Biochemist: The target is P2-like prophage tail protein X from Oceanospirillales, possibly one domain of it: MTTVVTSQQGDTVDLICHRYGGTSDDVIAVYALNSGLCILGPVLPLGTRVTLPDFSTTASEQTNDTMLQLWD

The starting antibody Fv, with heavy (HC) and light (LC) chains each numbered sequentially, is: VH: EVQLVESGGGLVQPGGSLRLSCAASGYTFSVNYMNWVRQAPGKGLEWVGRIFPAASSTQYSGKFKGRFTISADTSKNTAYLQMNSLRAEDTAVYYCARLQKRRNGDSAVWGQGTLVTVSS VL: DIQMTQSPSSLSASVGDRVTITCRSSQSLLNDYGINFLEWYQQKPGKAPKLLIYKASNLQSGVPSRFSGSGSGTDFTLTISSLQPEDFATYYCFQYYSSPRTFGQGTKVEIK

Here is the predicted structure of the unmutated complex.
């Protein structure tokens, strides 16, 4: 099962991975899950939806409508 | 139910080659990392490497780099471990495992293991 | 590579004993967001390992509450508060902070 998050101002895929319990090793997997993401450039526009692979995080079960863990 | 089933183990002579298979079911294979872990008789666990099948993205322990290759066939929900130039110290039970599940109720899933014996 | 060192390598204990196993990593497993990339596994002879603890201190679903994990950074502890007959096994710590992922050498818990 996958997790969908929303980018913050100035996010790269690498930063998002680290925020949600991944590492730089996961960046290629994220690009594979999000066709067209690389076209947006290395710094993602604010509010970009990004599907993440399973990381070792305690994030709750998530659907496509789940939000960033900023609310926690 | 998530299941992982390894196969392809057996007896092989030093210098030989062997390909192990890991058939996966009960989850979306292409978008979850698959790991290979081995354990020599009476010894501890040793991570071999992993693959993200959709991207064919692999990482390896440096100990095995150049001799072992991990691959996947998403149409068959199967990961592979190709082992070349085998040595006696490669004798081990080889497990495939989905290790990085973090949601409540999710667990790491391991196969039963397949034995590889490298001996004259 | 991150080296993982467990102590002790083996121990003998009686049912009901409190058992403590330590794991030390050669570098910190704590990221900037407070996540420790450390797991504990139990393995019985002839069986695949079973996950007990993830993120250093979180009890995996279905694991008895007598198991607990603590520590952060480079020093981690698995505790069994009251050892049961089914707990005689080998225990491994595992880091997934960076590649390559590495296990500790294991701690065998035996019946005294």
């Amino acid at each position: 099962m996958t997790t969908v998050v929303t980018s913050q101002q100035g996010d790269t895929v690498d930063l998002i991975c680290h925020r949600y319990g991944g590492t730089s090793d996961d960046v290629i997997a994220v690009y594979a899950l999000n066709s067209g993401l690389c076209i947006l450039g290395p710094v993602l526009p604010l509010g970009t939806r990004v599907t993440l692979p399973d990381f070792s995080t305690t994030a709750s079960e998530q659907t496509n409508d789940t939000m960033l863990q900023l609310w926690d | 139910e998530v299941q992982l089933v390894e196969s392809g183990g057996g007896l092989v002579q030093p210098g030989g080659s062997l390909r192990l298979s890991c058939a996966a079911s009960g989850y979306t294979f292409s978008v979850n990392y698959m790991n290979w872990v081995r354990q020599a008789p009476g010894k501890g666990l040793e991570w071999v490497g992993r693959i993200f099948p959709a991207a064919s993205s692999t990482q390896y322990s440096g100990k095995f780099k150049g001799r072992f290759t991990i691959s996947a066939d998403t149409s068959k929900n199967t990961a592979y471990l190709q082992m070349n130039s085998l040595r006696a110290e490669d004798t081990a039970v080889y497990y495939c495992a989905r290790l990085q599940k973090r949601r409540n109720g999710d667990s790491a899933v391991w196969g039963q293991g397949t034995l590889v014996t490298v001996s004259s | 590579d991150i080296q993982m060192t467990q102590s002790p390598s083996s121990l003998s204990a009686s049912v009901g004993d409190r058992v403590t196993i330590t794991c030390r990593s050669s570098q910190s497993l704590l990221n900037d967001y407070g996540i420790n990339f450390l797991e504990w596994y139990q393995q019985k002879p002839g069986k695949a390992p079973k996950l007990l603890i993830y993120k250093a201190s979180n009890l995996q679903s279905g694991v008895p509450s007598r198991f607990s994990g603590s520590g952060s950074g480079t020093d981690f502890t698995l505790t069994i508060s009251s050892l049961q007959p089914e707990d005689f096994a080998t225990y491994y710590c595992f880091q997934y902070y960076s590649s390559p992922r590495t296990f500790g050498q294991g701690t065998k818990v035996e019946i005294k």

Structural biologist: All structures and outcomes here are computed, not measured in experiments.

Biochemist: What does the first trial, HC R102E + LC Y96S, do?

Structural biologist: Predicted binding is about the same, so the starting design stays. In CDR-H3, R102 rests against target D54, and in CDR-L3, Y96 against target S56. Their replacements only graze the target, suggesting that neither contact is essential.

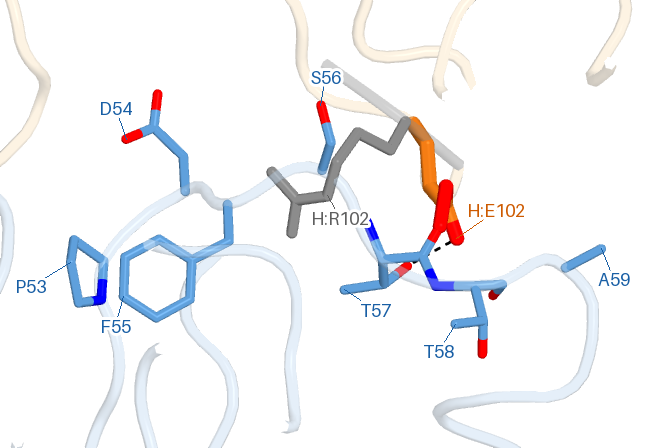
HC R102E near target D54 and S56, with the old side chain gray, the new one orange and target residues blue. Each close-up shows one of several predicted models, with close polar atoms joined by dashes; only those that persist from model to model count as bonds in the text.

Biochemist: And HC A54L + S57E?

Structural biologist: The modelled interaction gets stronger, making this the best design so far. In CDR-H2, A54 has no lasting contact, whereas leucine reaches A32 and L33 on a target helix. HC position 57 meets target I28 either way, and HC V31 gains target T2. The added hydrophobic packing is the likeliest reason, though neither substitution is tested alone.

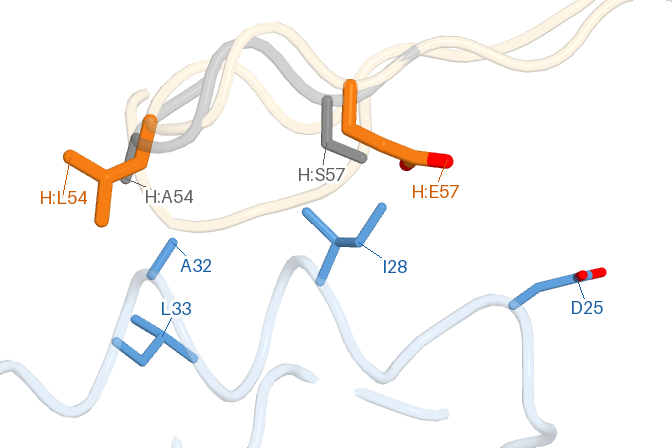
HC A54L + S57E beside target I28, A32 and L33.

Biochemist: What about HC L54A + R102Q?

Structural biologist: It is predicted to bind worse and is dropped. Alanine gives up target A32 and L33, while glutamine loses the arginine's contacts with target M1 and D54, including a hydrogen bond to the M1 backbone. Either loss could matter.

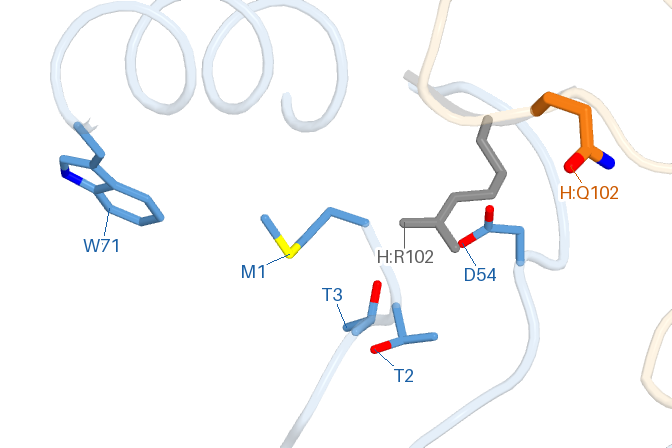
HC R102Q with target M1 and D54.

Biochemist: How does HC K101N + LC F37A fare?

Structural biologist: Predicted binding is weaker, so neither is kept. F37 in CDR-L1 lies against target G21 and T23, which alanine cannot hold. Glycine leaves backbone exposed, a good surface for a flat ring. CDR-H3 position 101 only brushes the target either way, but neighbouring HC R102 loses target D54.

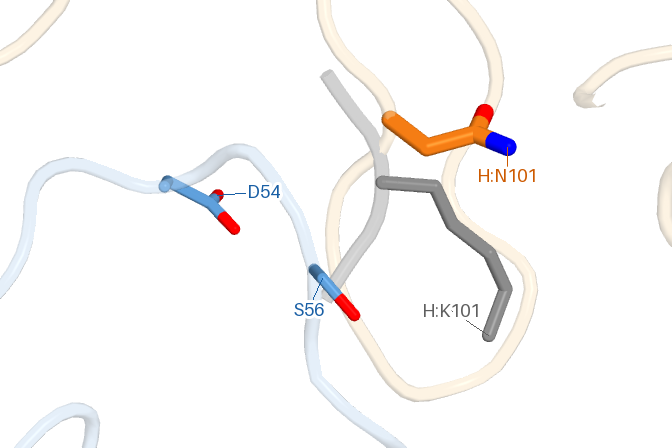
HC K101N near target D54 and S56.

Biochemist: What happens with HC V31A + K101F + LC Y33L?

Structural biologist: This is a poorer predicted binder and is set aside. Shortening V31 in CDR-H1 loosens its packing against target T2 and L33, which may be the cost. HC F101 hardly reaches target D54, and the CDR-L1 leucine retains the tyrosine's partners, target H18 and R19. A new salt bridge from HC R98 to target D54 does not compensate.

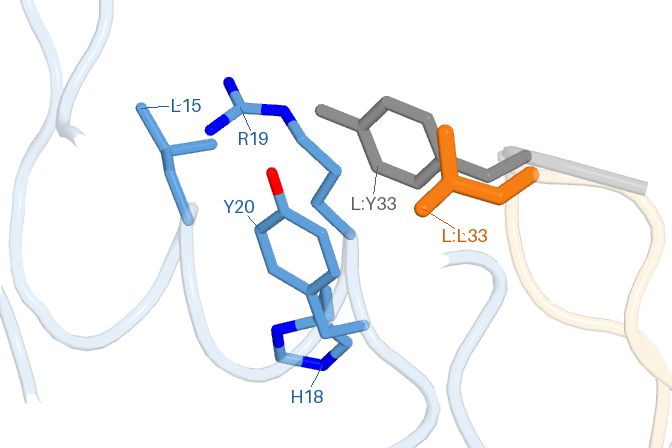
LC Y33L beside target H18 and R19.

Biochemist: And HC L54S + Q100W?

Structural biologist: The modelled interaction gets weaker, and the pair is discarded. In CDR-H3, tryptophan packs against target F55 and hydrogen-bonds to its backbone, where glutamine only grazes it. But the small, polar serine loses target A32 and L33, again suggesting that this patch favors a larger hydrophobic partner.

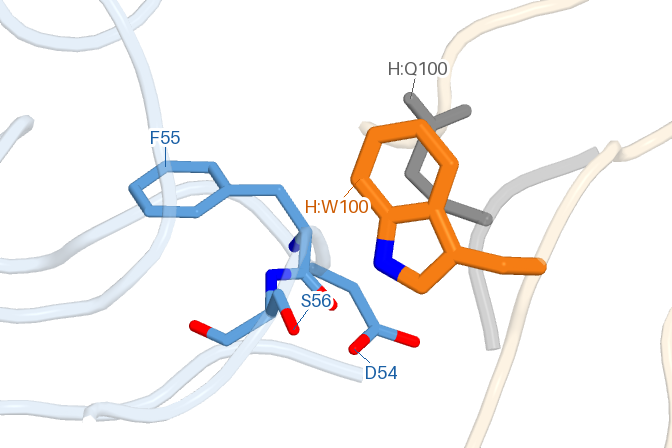
HC Q100W with target D54, F55 and S56.

Biochemist: What comes of HC V31E + R102H?

Structural biologist: It is predicted to bind better and becomes the best design so far. Glutamate keeps the valine's contact with target L33 but not T2. Histidine settles against target S56, replacing the arginine's contacts with target M1 and D54. These contacts do not clearly explain the gain.

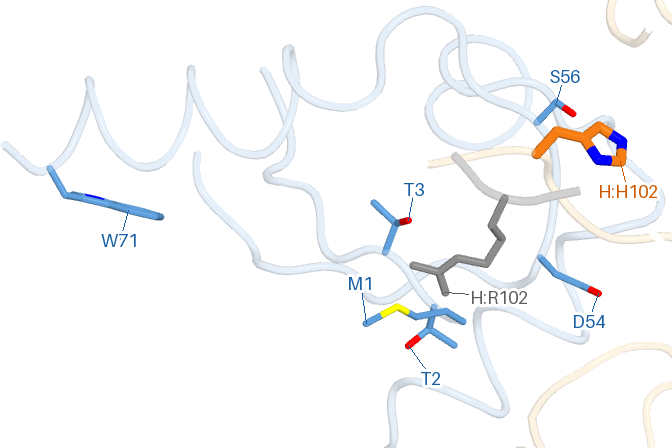
HC R102H among target M1, D54 and S56.

Biochemist: How about HC E31W + LC K55D?

Structural biologist: The pair is predicted to impair binding and is not kept. Tryptophan touches target T2 as well as L33. In CDR-L2, K55 packs against target S56 and T57 and hydrogen-bonds to T58 and the T57 backbone; aspartate bonds to S56 and T58 without that packing. LC N58 gains a bond to target T58, while HC Y33 loses target P53. The lost packing may outweigh the gains.

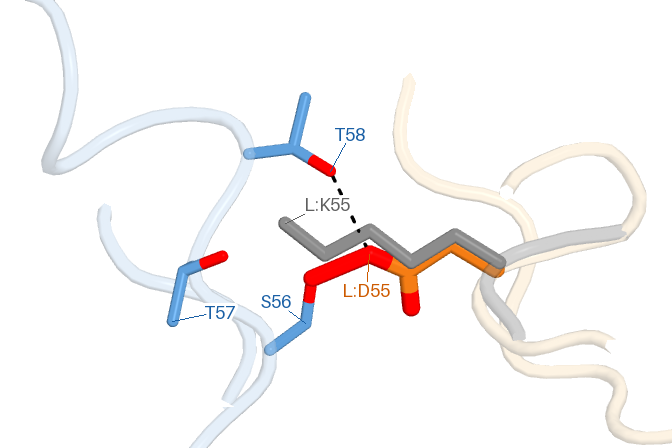
LC K55D beside target S56, T57 and T58.

Biochemist: What does LC Y54L + Y97K do?

Structural biologist: Predicted binding is essentially unchanged, and the best design so far stands. Framework position 54 skims target S56, and CDR-L3 position 97 skims target T23, before and after. Elsewhere, HC R103 gains target T3, while LC S99 loses a backbone hydrogen bond to target D25.

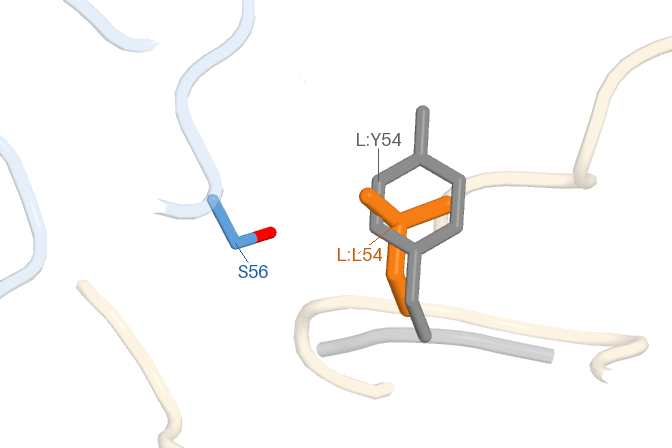
LC Y54L near target S56.

Biochemist: And HC K101L + LC N31Y + Y33N?

Structural biologist: This variant is predicted to bind worse and is dropped. HC K101 now contacts target M1 and D54 and hydrogen-bonds to the M1 backbone, which a leucine side chain cannot do. In CDR-L1, the substitutions swap which position bonds to the backbone of target H18 and which packs against it, losing target R19. HC Y33 also loses target P53. New links from HC R98 to target D54 and LC Y96 to target S56 do not offset the changes.

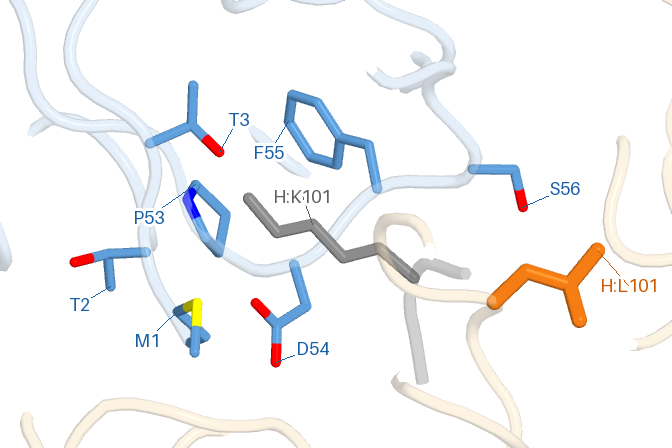
HC K101L with target M1, D54 and F55.

Biochemist: What about HC N32S + K101N + LC Y97Q?

Structural biologist: Predicted binding is stronger, and all three carry forward. In CDR-H1, serine hydrogen-bonds to target D54, where asparagine only packs. HC N101 keeps target D54 but releases M1, and LC position 97 still skims target T23. A hydroxyl suits a carboxylate, so the serine may be responsible, but it is not isolated. HC K101N also appears in the earlier losing pair, casting more suspicion on LC F37A there.

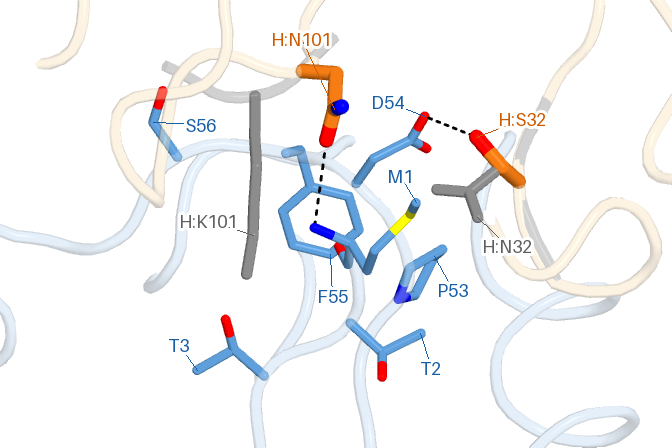
HC N32S + K101N around target M1, P53 and D54.

Biochemist: How does HC Y33W + R50Y turn out?

Structural biologist: The modelled interaction gets much weaker, so both are rejected. Target D26 loses a hydrogen bond from Y33 in CDR-H1 and a salt bridge from R50 in CDR-H2. Tryptophan keeps the packing and adds target F55, while the new tyrosine just grazes target D25. Other contacts shift too, but depriving a carboxylate of its polar partners is the probable cost.

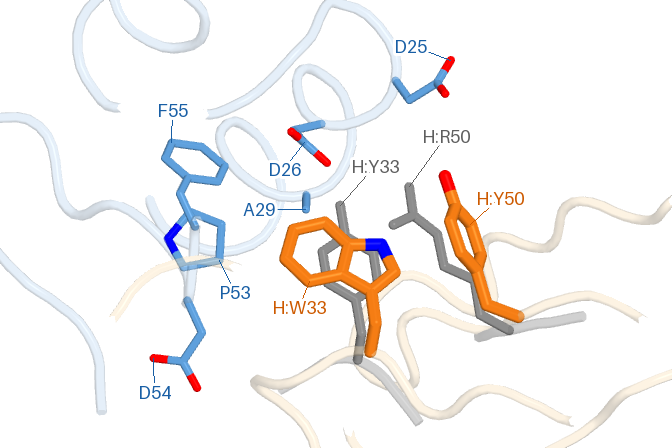
HC Y33W + R50Y with target D25, D26, A29 and F55.

Biochemist: And LC F37L + Y54D?

Structural biologist: It is a far poorer predicted binder and is not kept. Phenylalanine covers target G21, G22 and T23, which leucine scarcely reaches. Aspartate turns a glancing contact with target S56 into a hydrogen bond, though it also adds charge facing an acidic target. Together with the LC F37A trial, this suggests the glycine loop prefers a broad aromatic face.

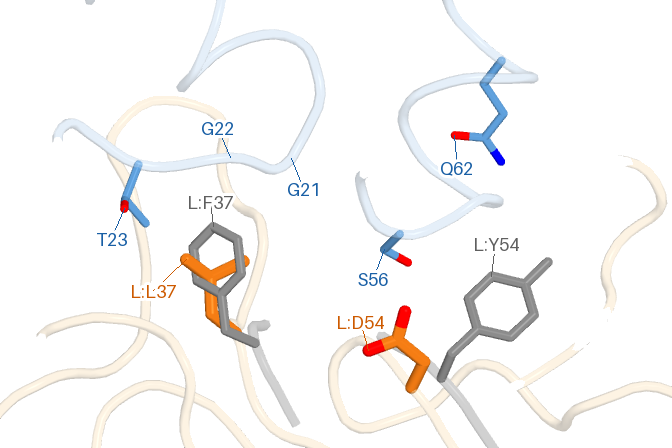
LC F37L + Y54D with target G21, G22, T23 and S56.

Biochemist: What happens with HC F52I + R98Y + LC Y54H?

Structural biologist: Predicted binding is far weaker, and the set is discarded. Beforehand, F52 in CDR-H2 sits against target A29, L33 and P53, R98 in CDR-H3 meets target M1, and LC Y54 brushes target S56. The variant cannot be placed reliably, so its contacts are unknown.

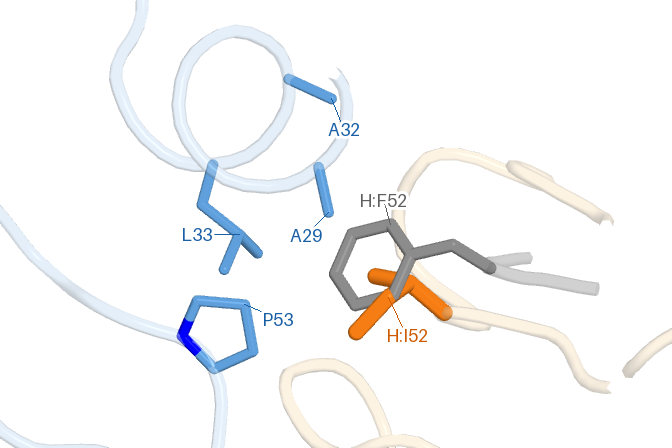
HC F52I near target A29, L33 and P53.

Biochemist: And HC F52I + Q100K?

Structural biologist: This too is predicted to bind far worse and is dropped, again without a trustworthy binding geometry. HC Q100 only skims target D54 and F55. The shared HC F52I is the main suspect, since a smaller, branched side chain may not span the ring's hydrophobic patch, but it is never tested alone.

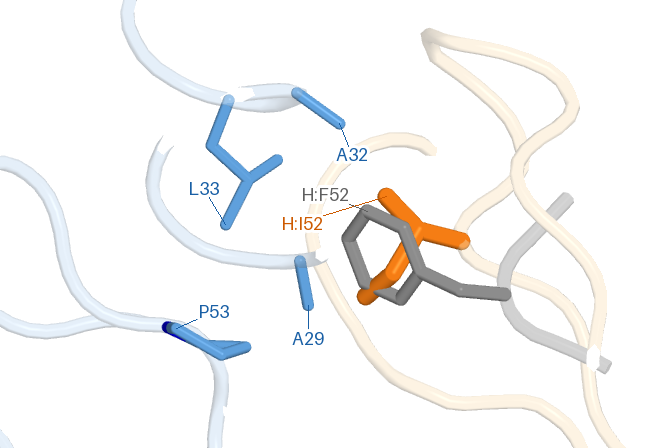
HC F52I with target A29, A32, L33 and P53.

Biochemist: What does HC E31N + R103Y do?

Structural biologist: It is predicted to impair binding greatly, so neither stays. HC E31 rests against target L33, while R103 in CDR-H3 has only faint contacts, including target T3, F55 and T57. No dependable arrangement emerges for the variant, and the old contacts do not explain so large a drop.

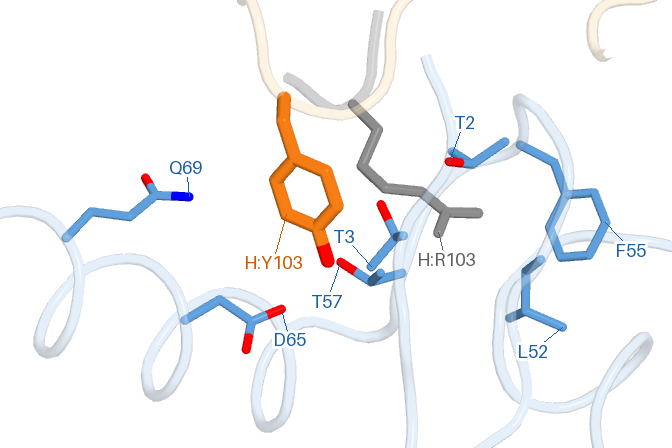
HC R103Y, overlaid on the earlier design's pose, near target T3, F55 and T57.

Biochemist: Which design is best overall?

Structural biologist: The one carrying HC V31E + N32S + A54L + S57E + K101N + R102H + LC Y97Q. It is predicted to bind far better than the start, with moderate confidence in its interface. Its sequence is: VH: EVQLVESGGGLVQPGGSLRLSCAASGYTFSESYMNWVRQAPGKGLEWVGRIFPLASETQYSGKFKGRFTISADTSKNTAYLQMNSLRAEDTAVYYCARLQNHRNGDSAVWGQGTLVTVSS VL: DIQMTQSPSSLSASVGDRVTITCRSSQSLLNDYGINFLEWYQQKPGKAPKLLIYKASNLQSGVPSRFSGSGSGTDFTLTISSLQPEDFATYYCFQYQSSPRTFGQGTKVEIK

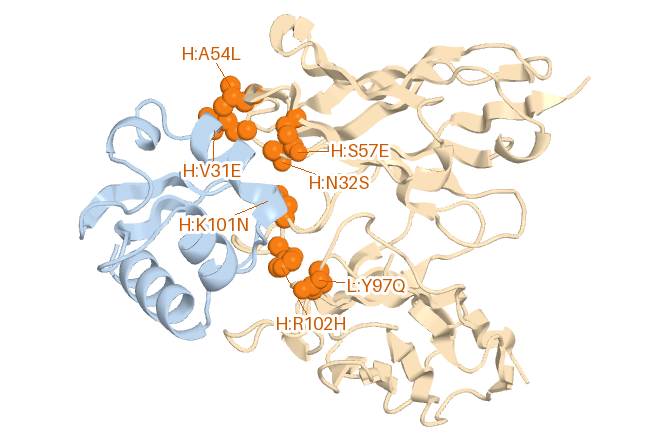
The final complex, with the target pale blue, the binder pale orange and side chains that differ from the start as orange spheres.

Biochemist: So what does this target want from a binder?

Structural biologist: The predictions favor hydrophobic cover for target A29, A32, L33 and P53, from an aromatic HC F52 and an aliphatic HC L54, and another ring, LC F37, over target G21 to T23. They also favor polar partners for the target's aspartates: HC Y33 and R50 for D26, HC Q59 and LC R101 for D25, and a small hydrogen-bond donor, HC S32, for D54. At the edges, they support keeping LC N31 and Y33 by target H18 and R19, and LC K55 by target S56.

Because the substitutions come in groups, these individual roles are inferences. Still, the predictions argue against shrinking HC L54, replacing the rings of HC F52 or LC F37 with aliphatic side chains, or trading the polar partners of target D26 for extra aromatic packing.